The starting design is a nanobody that rests all three CDR loops on a FeoA-like domain protein from Candidatus Izimaplasma, covering several strands and an adjacent helix.

Target sequence: MNITDLNKFDKAVIVAFNGIGKEFRSRLMDMGIYENAHVVLLNKLSFGSLYLIEVDDIEICMRKADAIKIEVQK

Starting nanobody: QVQLQESGGGLVQAGDSLRLSCTTSGSTFDLDIMGWFRQAPGEEREFGASIIVNEYAKYADSVKGRFTISRDNAKNTVYLQMNSLKAEDTAVYYCAAGNALGPEDENFYDYWGQGTQVTVSS

Numbering is sequential along each chain and follows no antibody scheme. Binder Asp32 and Lys58 form salt bridges with target Arg63 and Glu59, respectively. CDR2 covers target Leu45, while CDR3 pairs with the backbone of target Cys61 and leans on the helix at Arg27 and Met31. All structures and binding effects here come from computation and remain to be tested experimentally.

The first candidate has leucine in place of Pro103, and predicted binding is stronger. This CDR3 proline only grazes target Glu59, and leucine grazes Glu59 and Cys61. Such light contacts explain little, but removing proline frees a backbone NH and may help the loop lie along the strand. This candidate becomes the parent.

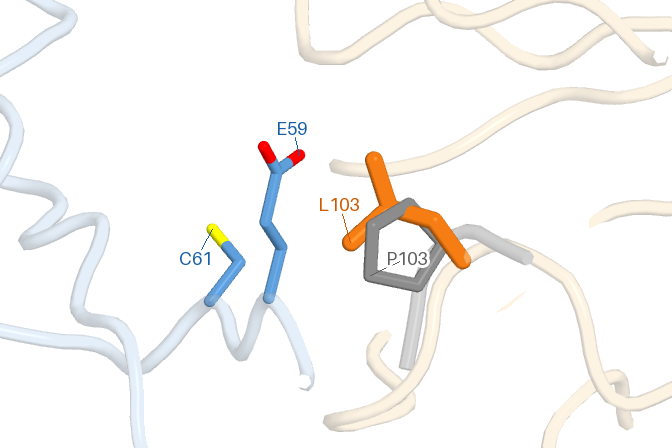
Leucine (orange) in place of Pro103 (gray), with target Glu59 and Cys61 (blue). Each close-up shows one of several predicted models, with close polar atoms joined by dashes; the text counts only contacts that most of the models share.

Serine in place of Phe29 leaves predicted binding about the same. Neither CDR1 residue touches the target steadily, which probably explains the tolerance. Binder Asp30 gains a salt bridge to target Arg63, while binder Leu101 leaves target Met31. The parent is retained.

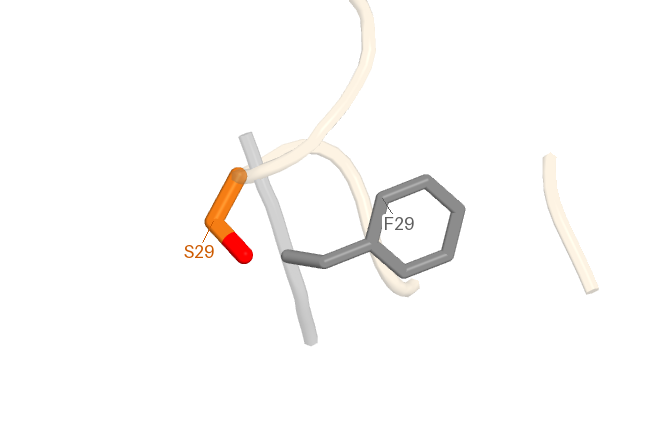
Serine in place of Phe29, with no target residue near enough to draw.

With threonine in place of Val53 and asparagine in place of both Ala100 and Gly102, predicted binding is much stronger. Position 53 remains marginal, but the two CDR3 positions, previously in faint contact, now engage. Asn100 hydrogen bonds to target Asp66, to the Arg63 backbone and, through its own backbone, to Arg27. Asn102 lies against target Met31 and Ile58.

Nearby, the binder's Asn99 and Leu103 backbones bond to target Arg27 and Glu59, respectively, and binder Ile33 meets target Cys61, although Leu101 loses its packing. The richer polar network plausibly drives the gain, but no single mutation can be credited. All three pass into the new parent.

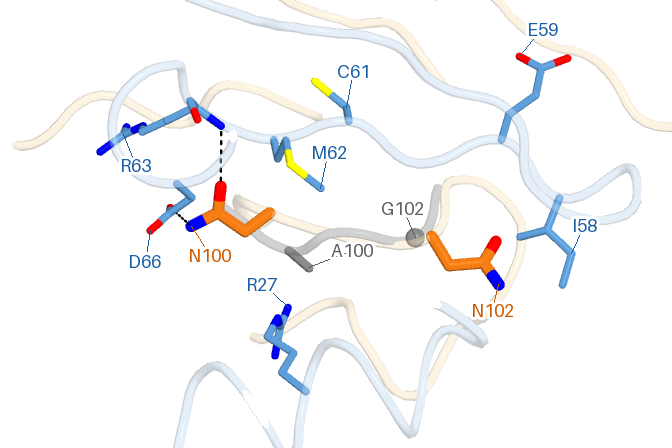
Asparagines in place of Ala100 and Gly102, with target residues including Arg27, Ile58, Arg63 and Asp66.

Serine in place of Phe108 has an essentially neutral predicted effect. The CDR3 phenylalanine covers target Arg27, Asp30 and Met31, whereas serine only brushes Arg27. New packing between binder Ile52 and target Leu52 may compensate. The parent keeps phenylalanine.

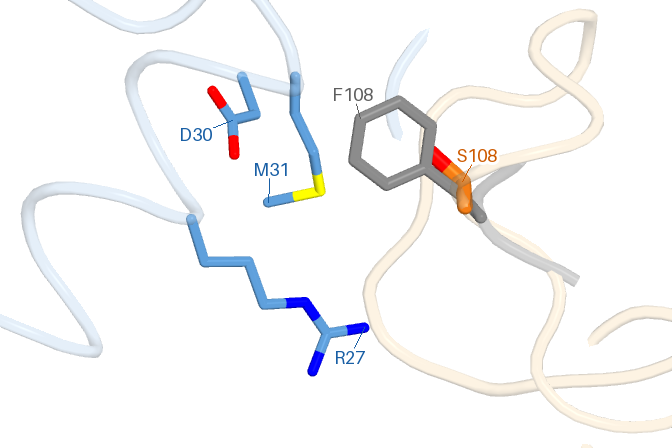
Serine in place of Phe108, with target Arg27, Asp30 and Met31.

Alanine in place of Leu101 weakens predicted binding. The backbone bond to target Cys61 survives, but binder Asp30 and Asn99 lose theirs to target Arg63 and Arg27. Since leucine has no steady packing against the target in the parent, its bulk may instead support the loop's shape.

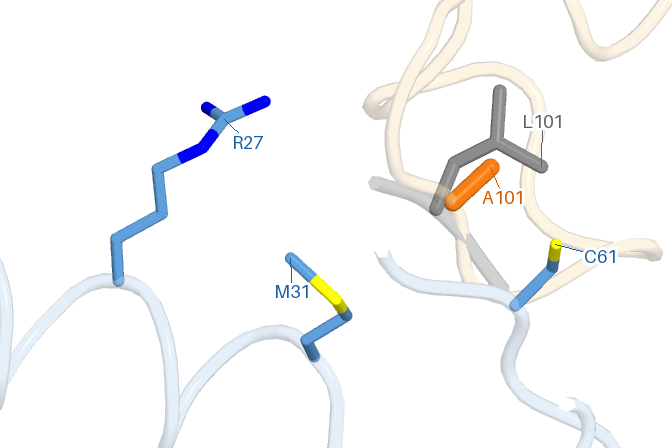
Alanine in place of Leu101, with target Arg27, Met31 and Cys61.

Combining serine in place of Tyr56, isoleucine in place of Asn100 and aspartate in place of Asn102 makes predicted binding much weaker. Serine loses the tyrosine's hydrogen bond to target Glu59. Isoleucine reaches target Phe24 but cannot reproduce the bonds to Arg63 and Asp66, and aspartate puts a charge against hydrophobic target Ile58. Any of these could contribute.

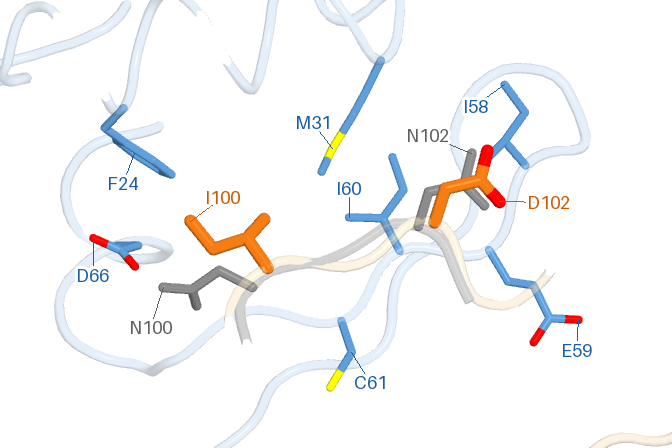
Isoleucine in place of Asn100 and aspartate in place of Asn102, with target Phe24, Ile58 and Asp66.

For serine in place of Asp30, valine in place of Ile33 and alanine in place of Leu101, the predicted effect is negative. Each position keeps its contact with target Arg63 or Cys61, yet binder Asn99 again releases target Arg27. Ala101 alone behaves similarly and could account for the result.

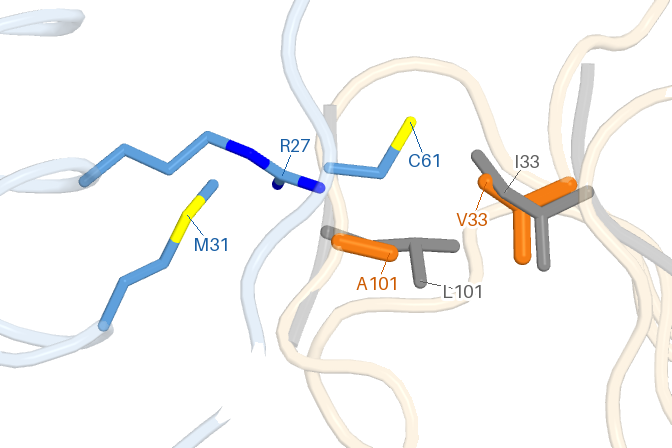
Alanine in place of Leu101 and valine in place of Ile33, with target Arg27, Met31 and Cys61.

A related candidate has valine in place of Ile33, serine in place of Asn99 and alanine in place of Leu101, and predicted binding is far weaker. Binder positions 99 and 108 both lose backbone bonds to target Arg27. The steeper decline than in the preceding candidate suggests a cost from Ser99.

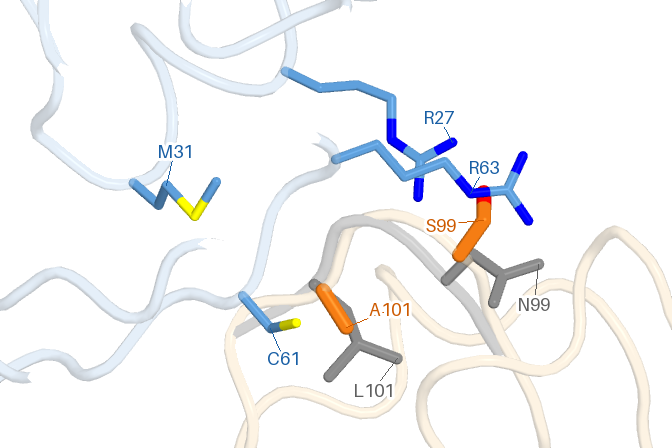
Alanine in place of Leu101 and serine in place of Asn99, with target Arg27, Cys61 and Arg63.

Arginine in place of Tyr56, lysine in place of Asn100 and valine in place of Leu103 have a large negative predicted effect. The parent residues bond to target Glu59, Arg27, Arg63 and Asp66. This candidate cannot be placed reliably, so its contacts are unknown.

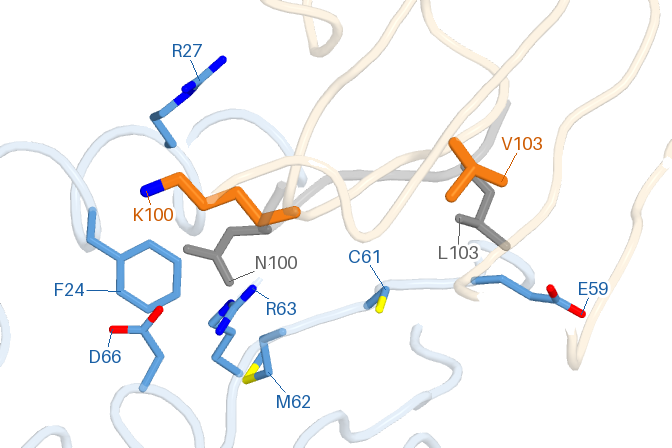
Lysine in place of Asn100 and valine in place of Leu103, with target Arg27, Glu59 and Asp66.

With tyrosine in place of both Ile52 and Asn99, and arginine in place of Lys58, predicted binding is much weaker. No dependable pose emerges. One possibility is that tyrosine crowds the space where Ile52 fits against target Leu45 and Cys61.

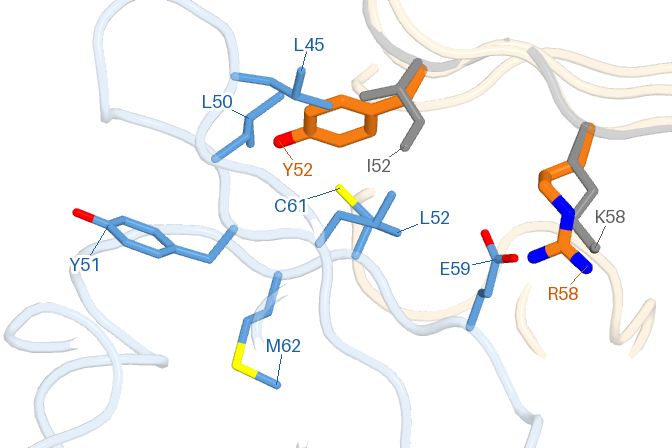
Tyrosine in place of Ile52 and arginine in place of Lys58, overlaid on the parent's pose with target Leu45, Glu59 and Cys61.

On its own, serine in place of Asn99 greatly weakens predicted binding. Serine merely brushes target Arg63, and binder positions 99 and 100 both lose backbone bonds to target Arg27, although Leu101 regains packing on the helix. The asparagine side chain therefore seems to organize the CDR3 backbone.

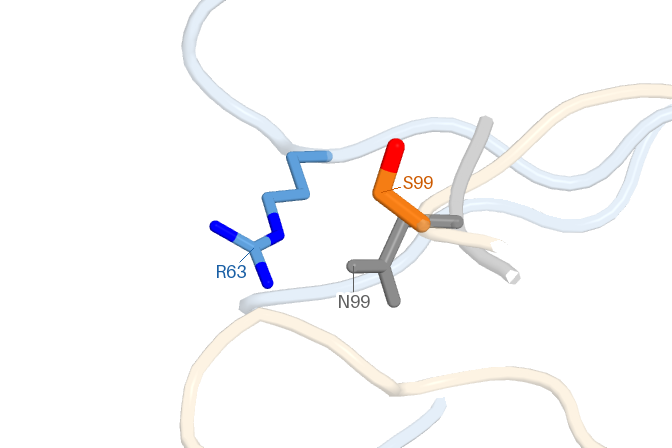
Serine in place of Asn99, with target Arg63.

Isoleucine in place of Leu31, serine in place of Asn100 and aspartate in place of Asn102 give a strongly negative predicted effect. Position 31 stays peripheral. Ser100 makes none of the asparagine's hydrogen bonds, and Asp102 only skims target Met31 and Ile58, perhaps because its charge suits neither that nonpolar patch nor neighboring Glu59.

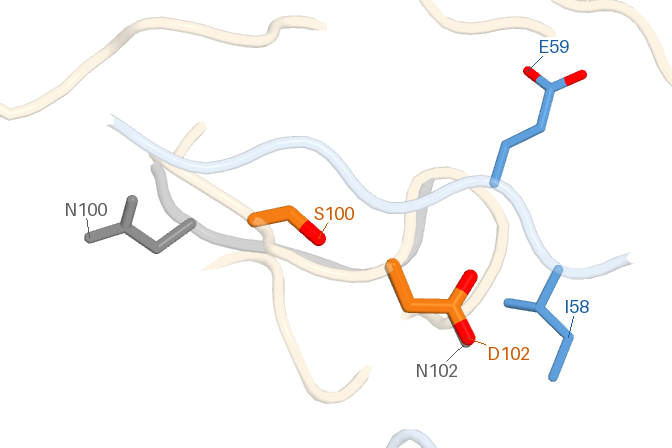
Serine in place of Asn100 and aspartate in place of Asn102, with target Ile58 and Glu59 and the parent overlaid on the new pose.

With methionine in place of both Asn99 and Leu103, and tyrosine in place of Leu101, predicted binding is far weaker. Tyrosine adds packing against target Phe24 and Arg27, but backbone bonds from binder positions 99, 100 and 103 to target Arg27 and Glu59 disappear. The added surface apparently cannot replace them.

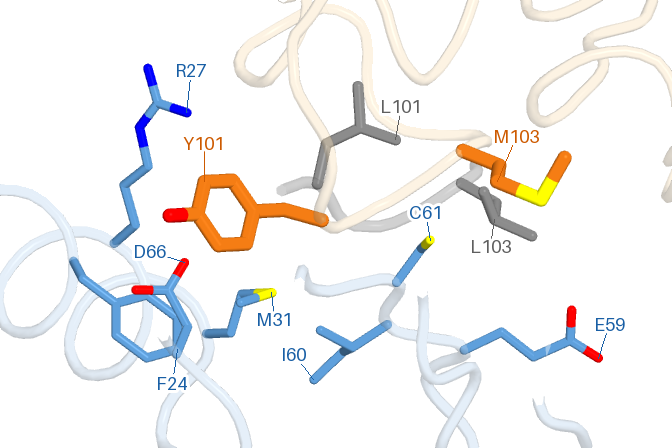
Tyrosine in place of Leu101 and methionine in place of Leu103, with target Phe24, Arg27 and Glu59.

Proline in place of Ile52, with phenylalanine in place of both Leu101 and Leu103, sharply weakens predicted binding. The rings gain contacts, including target Met31 and Leu52, but the same CDR3 backbone bonds are lost. Proline also gives up target Leu45 and may distort CDR2.

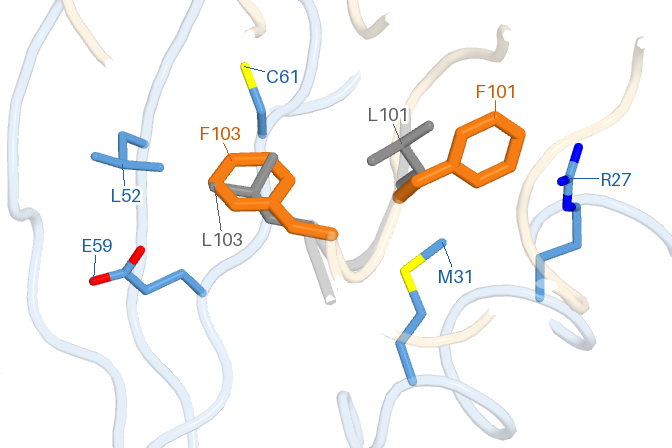
Phenylalanines in place of Leu101 and Leu103, with target Arg27, Met31, Leu52 and Glu59.

For arginine in place of both Ile52 and Lys58, and isoleucine in place of Phe108, the predicted effect is large and negative. The pose is too uncertain to assign contacts, though burying a charge where Ile52 meets target Leu45 and Cys61 would probably be costly.

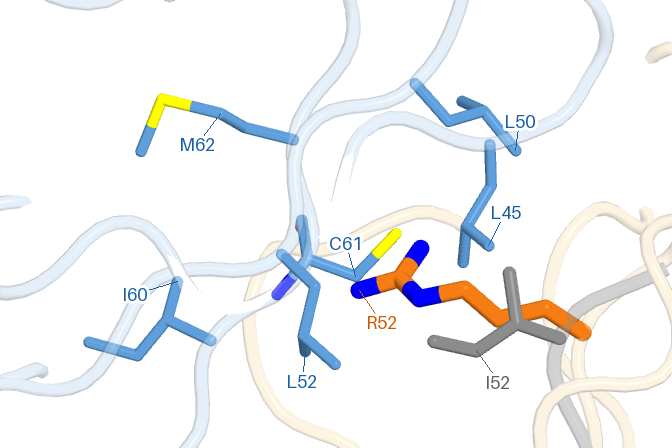
Arginine in place of Ile52, overlaid on the parent's pose with target Leu45, Leu52 and Cys61.

Proline in place of Ile52, tryptophan in place of Tyr56 and serine in place of Asn102 make predicted binding much weaker. Tryptophan covers target Leu45 and Leu52 but lacks the tyrosine's bond to Glu59. Proline loses target Leu45 and serine loses target Ile58, so the cost may be shared.

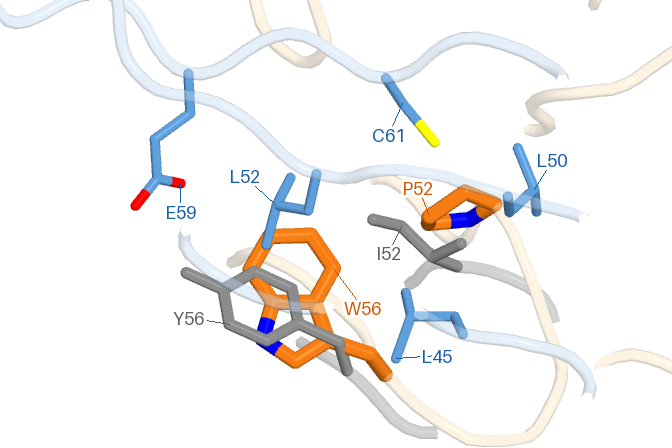
Tryptophan in place of Tyr56 and proline in place of Ile52, with target Leu45, Leu52 and Glu59.

Isoleucine in place of Leu31, tested alone, leaves predicted binding essentially unchanged. Leucine makes no lasting contact and isoleucine scarcely reaches target Arg63, whose backbone partner shifts from binder Asp30 to Phe29. This stretch of CDR1 appears adaptable. The parent stays.

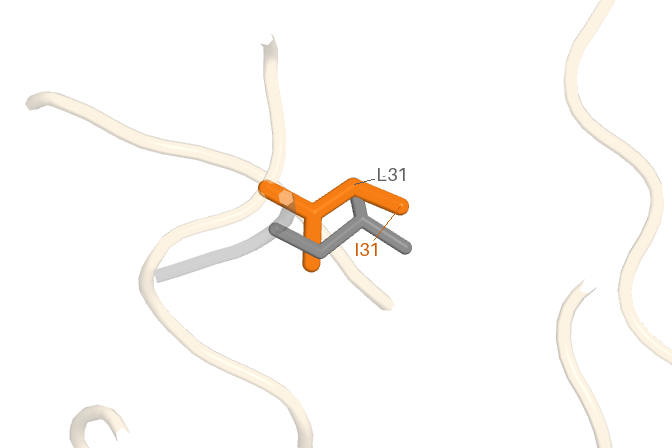
Isoleucine in place of Leu31, with no target residue near enough to draw.

With valine in place of Asp32, aspartate in place of Glu55 and glutamine in place of Asn99, predicted binding is far weaker. There is no trustworthy pose to interpret. Valine cannot keep the salt bridge to target Arg63, however, and the shorter aspartate might miss the backbone of target Ser46.

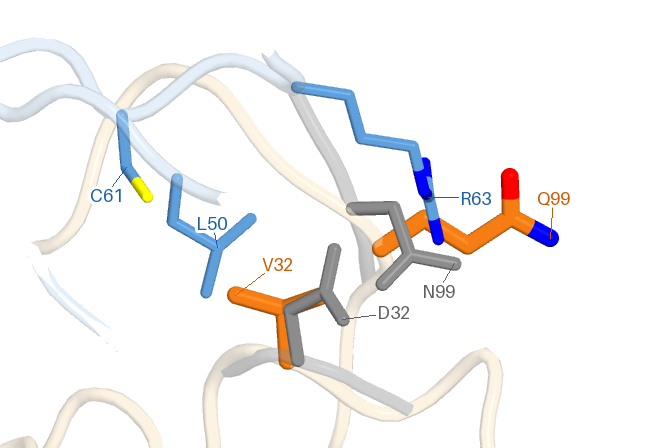
Valine in place of Asp32 and glutamine in place of Asn99, with target Leu50, Cys61 and Arg63.

Valine in place of Thr53, threonine in place of Asn99 and serine in place of Asn100 have a strongly negative predicted effect. Contacts at position 53 remain faint. Ser100 finds the target's Cys61 backbone and Met62, but the asparagines' bonds to target Arg27, Arg63 and Asp66 vanish, probably the greater loss.

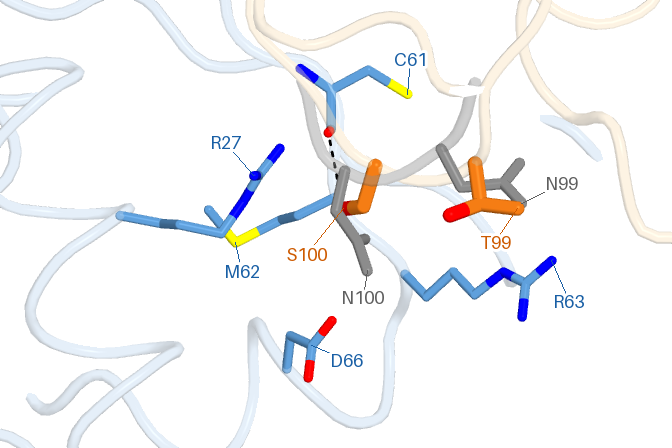
Serine in place of Asn100 and threonine in place of Asn99, with target Arg27, Cys61, Arg63 and Asp66.

The best design carries Thr53, Asn100, Asn102 and Leu103. Its interface is modelled with confidence, and its predicted binding is much stronger than that of the starting nanobody.

Final sequence: QVQLQESGGGLVQAGDSLRLSCTTSGSTFDLDIMGWFRQAPGEEREFGASIITNEYAKYADSVKGRFTISRDNAKNTVYLQMNSLKAEDTAVYYCAAGNNLNLEDENFYDYWGQGTQVTVSS

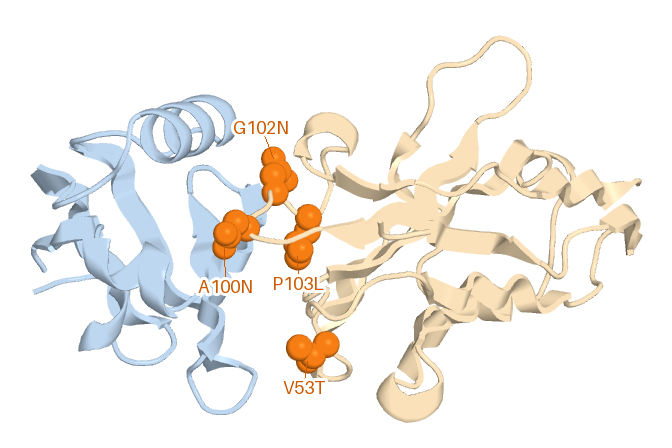
The final complex, with the target pale blue, the binder pale orange and mutated side chains as orange spheres.

Against this target, the predictions favor a CDR3 whose backbone pairs with the target strand at Glu59 and Cys61 while bonding to Arg27 on the helix. In the binder, that means asparagine at 99, apparently to shape the loop, asparagine at 100 to reach target Arg63 and Asp66, neutral asparagine at 102, and leucines at 101 and 103. Around this core, they favor keeping aliphatic Ile52 against target Leu45 and Cys61, Tyr56 and basic Lys58 at target Glu59, and acidic Asp32 at target Arg63. The evidence for these flanking residues, and for positions 100 and 102, comes only from contacts and combined mutations.

Binder positions 29, 31 and 108 tolerate the single mutations tried. The predictions disfavor shrinking Asn99 or Leu101, keeping proline at 103, and combinations that put proline, a charge or an aromatic ring at 52. They also disfavor aromatic packing gained at the expense of the CDR3 backbone's hydrogen bonds.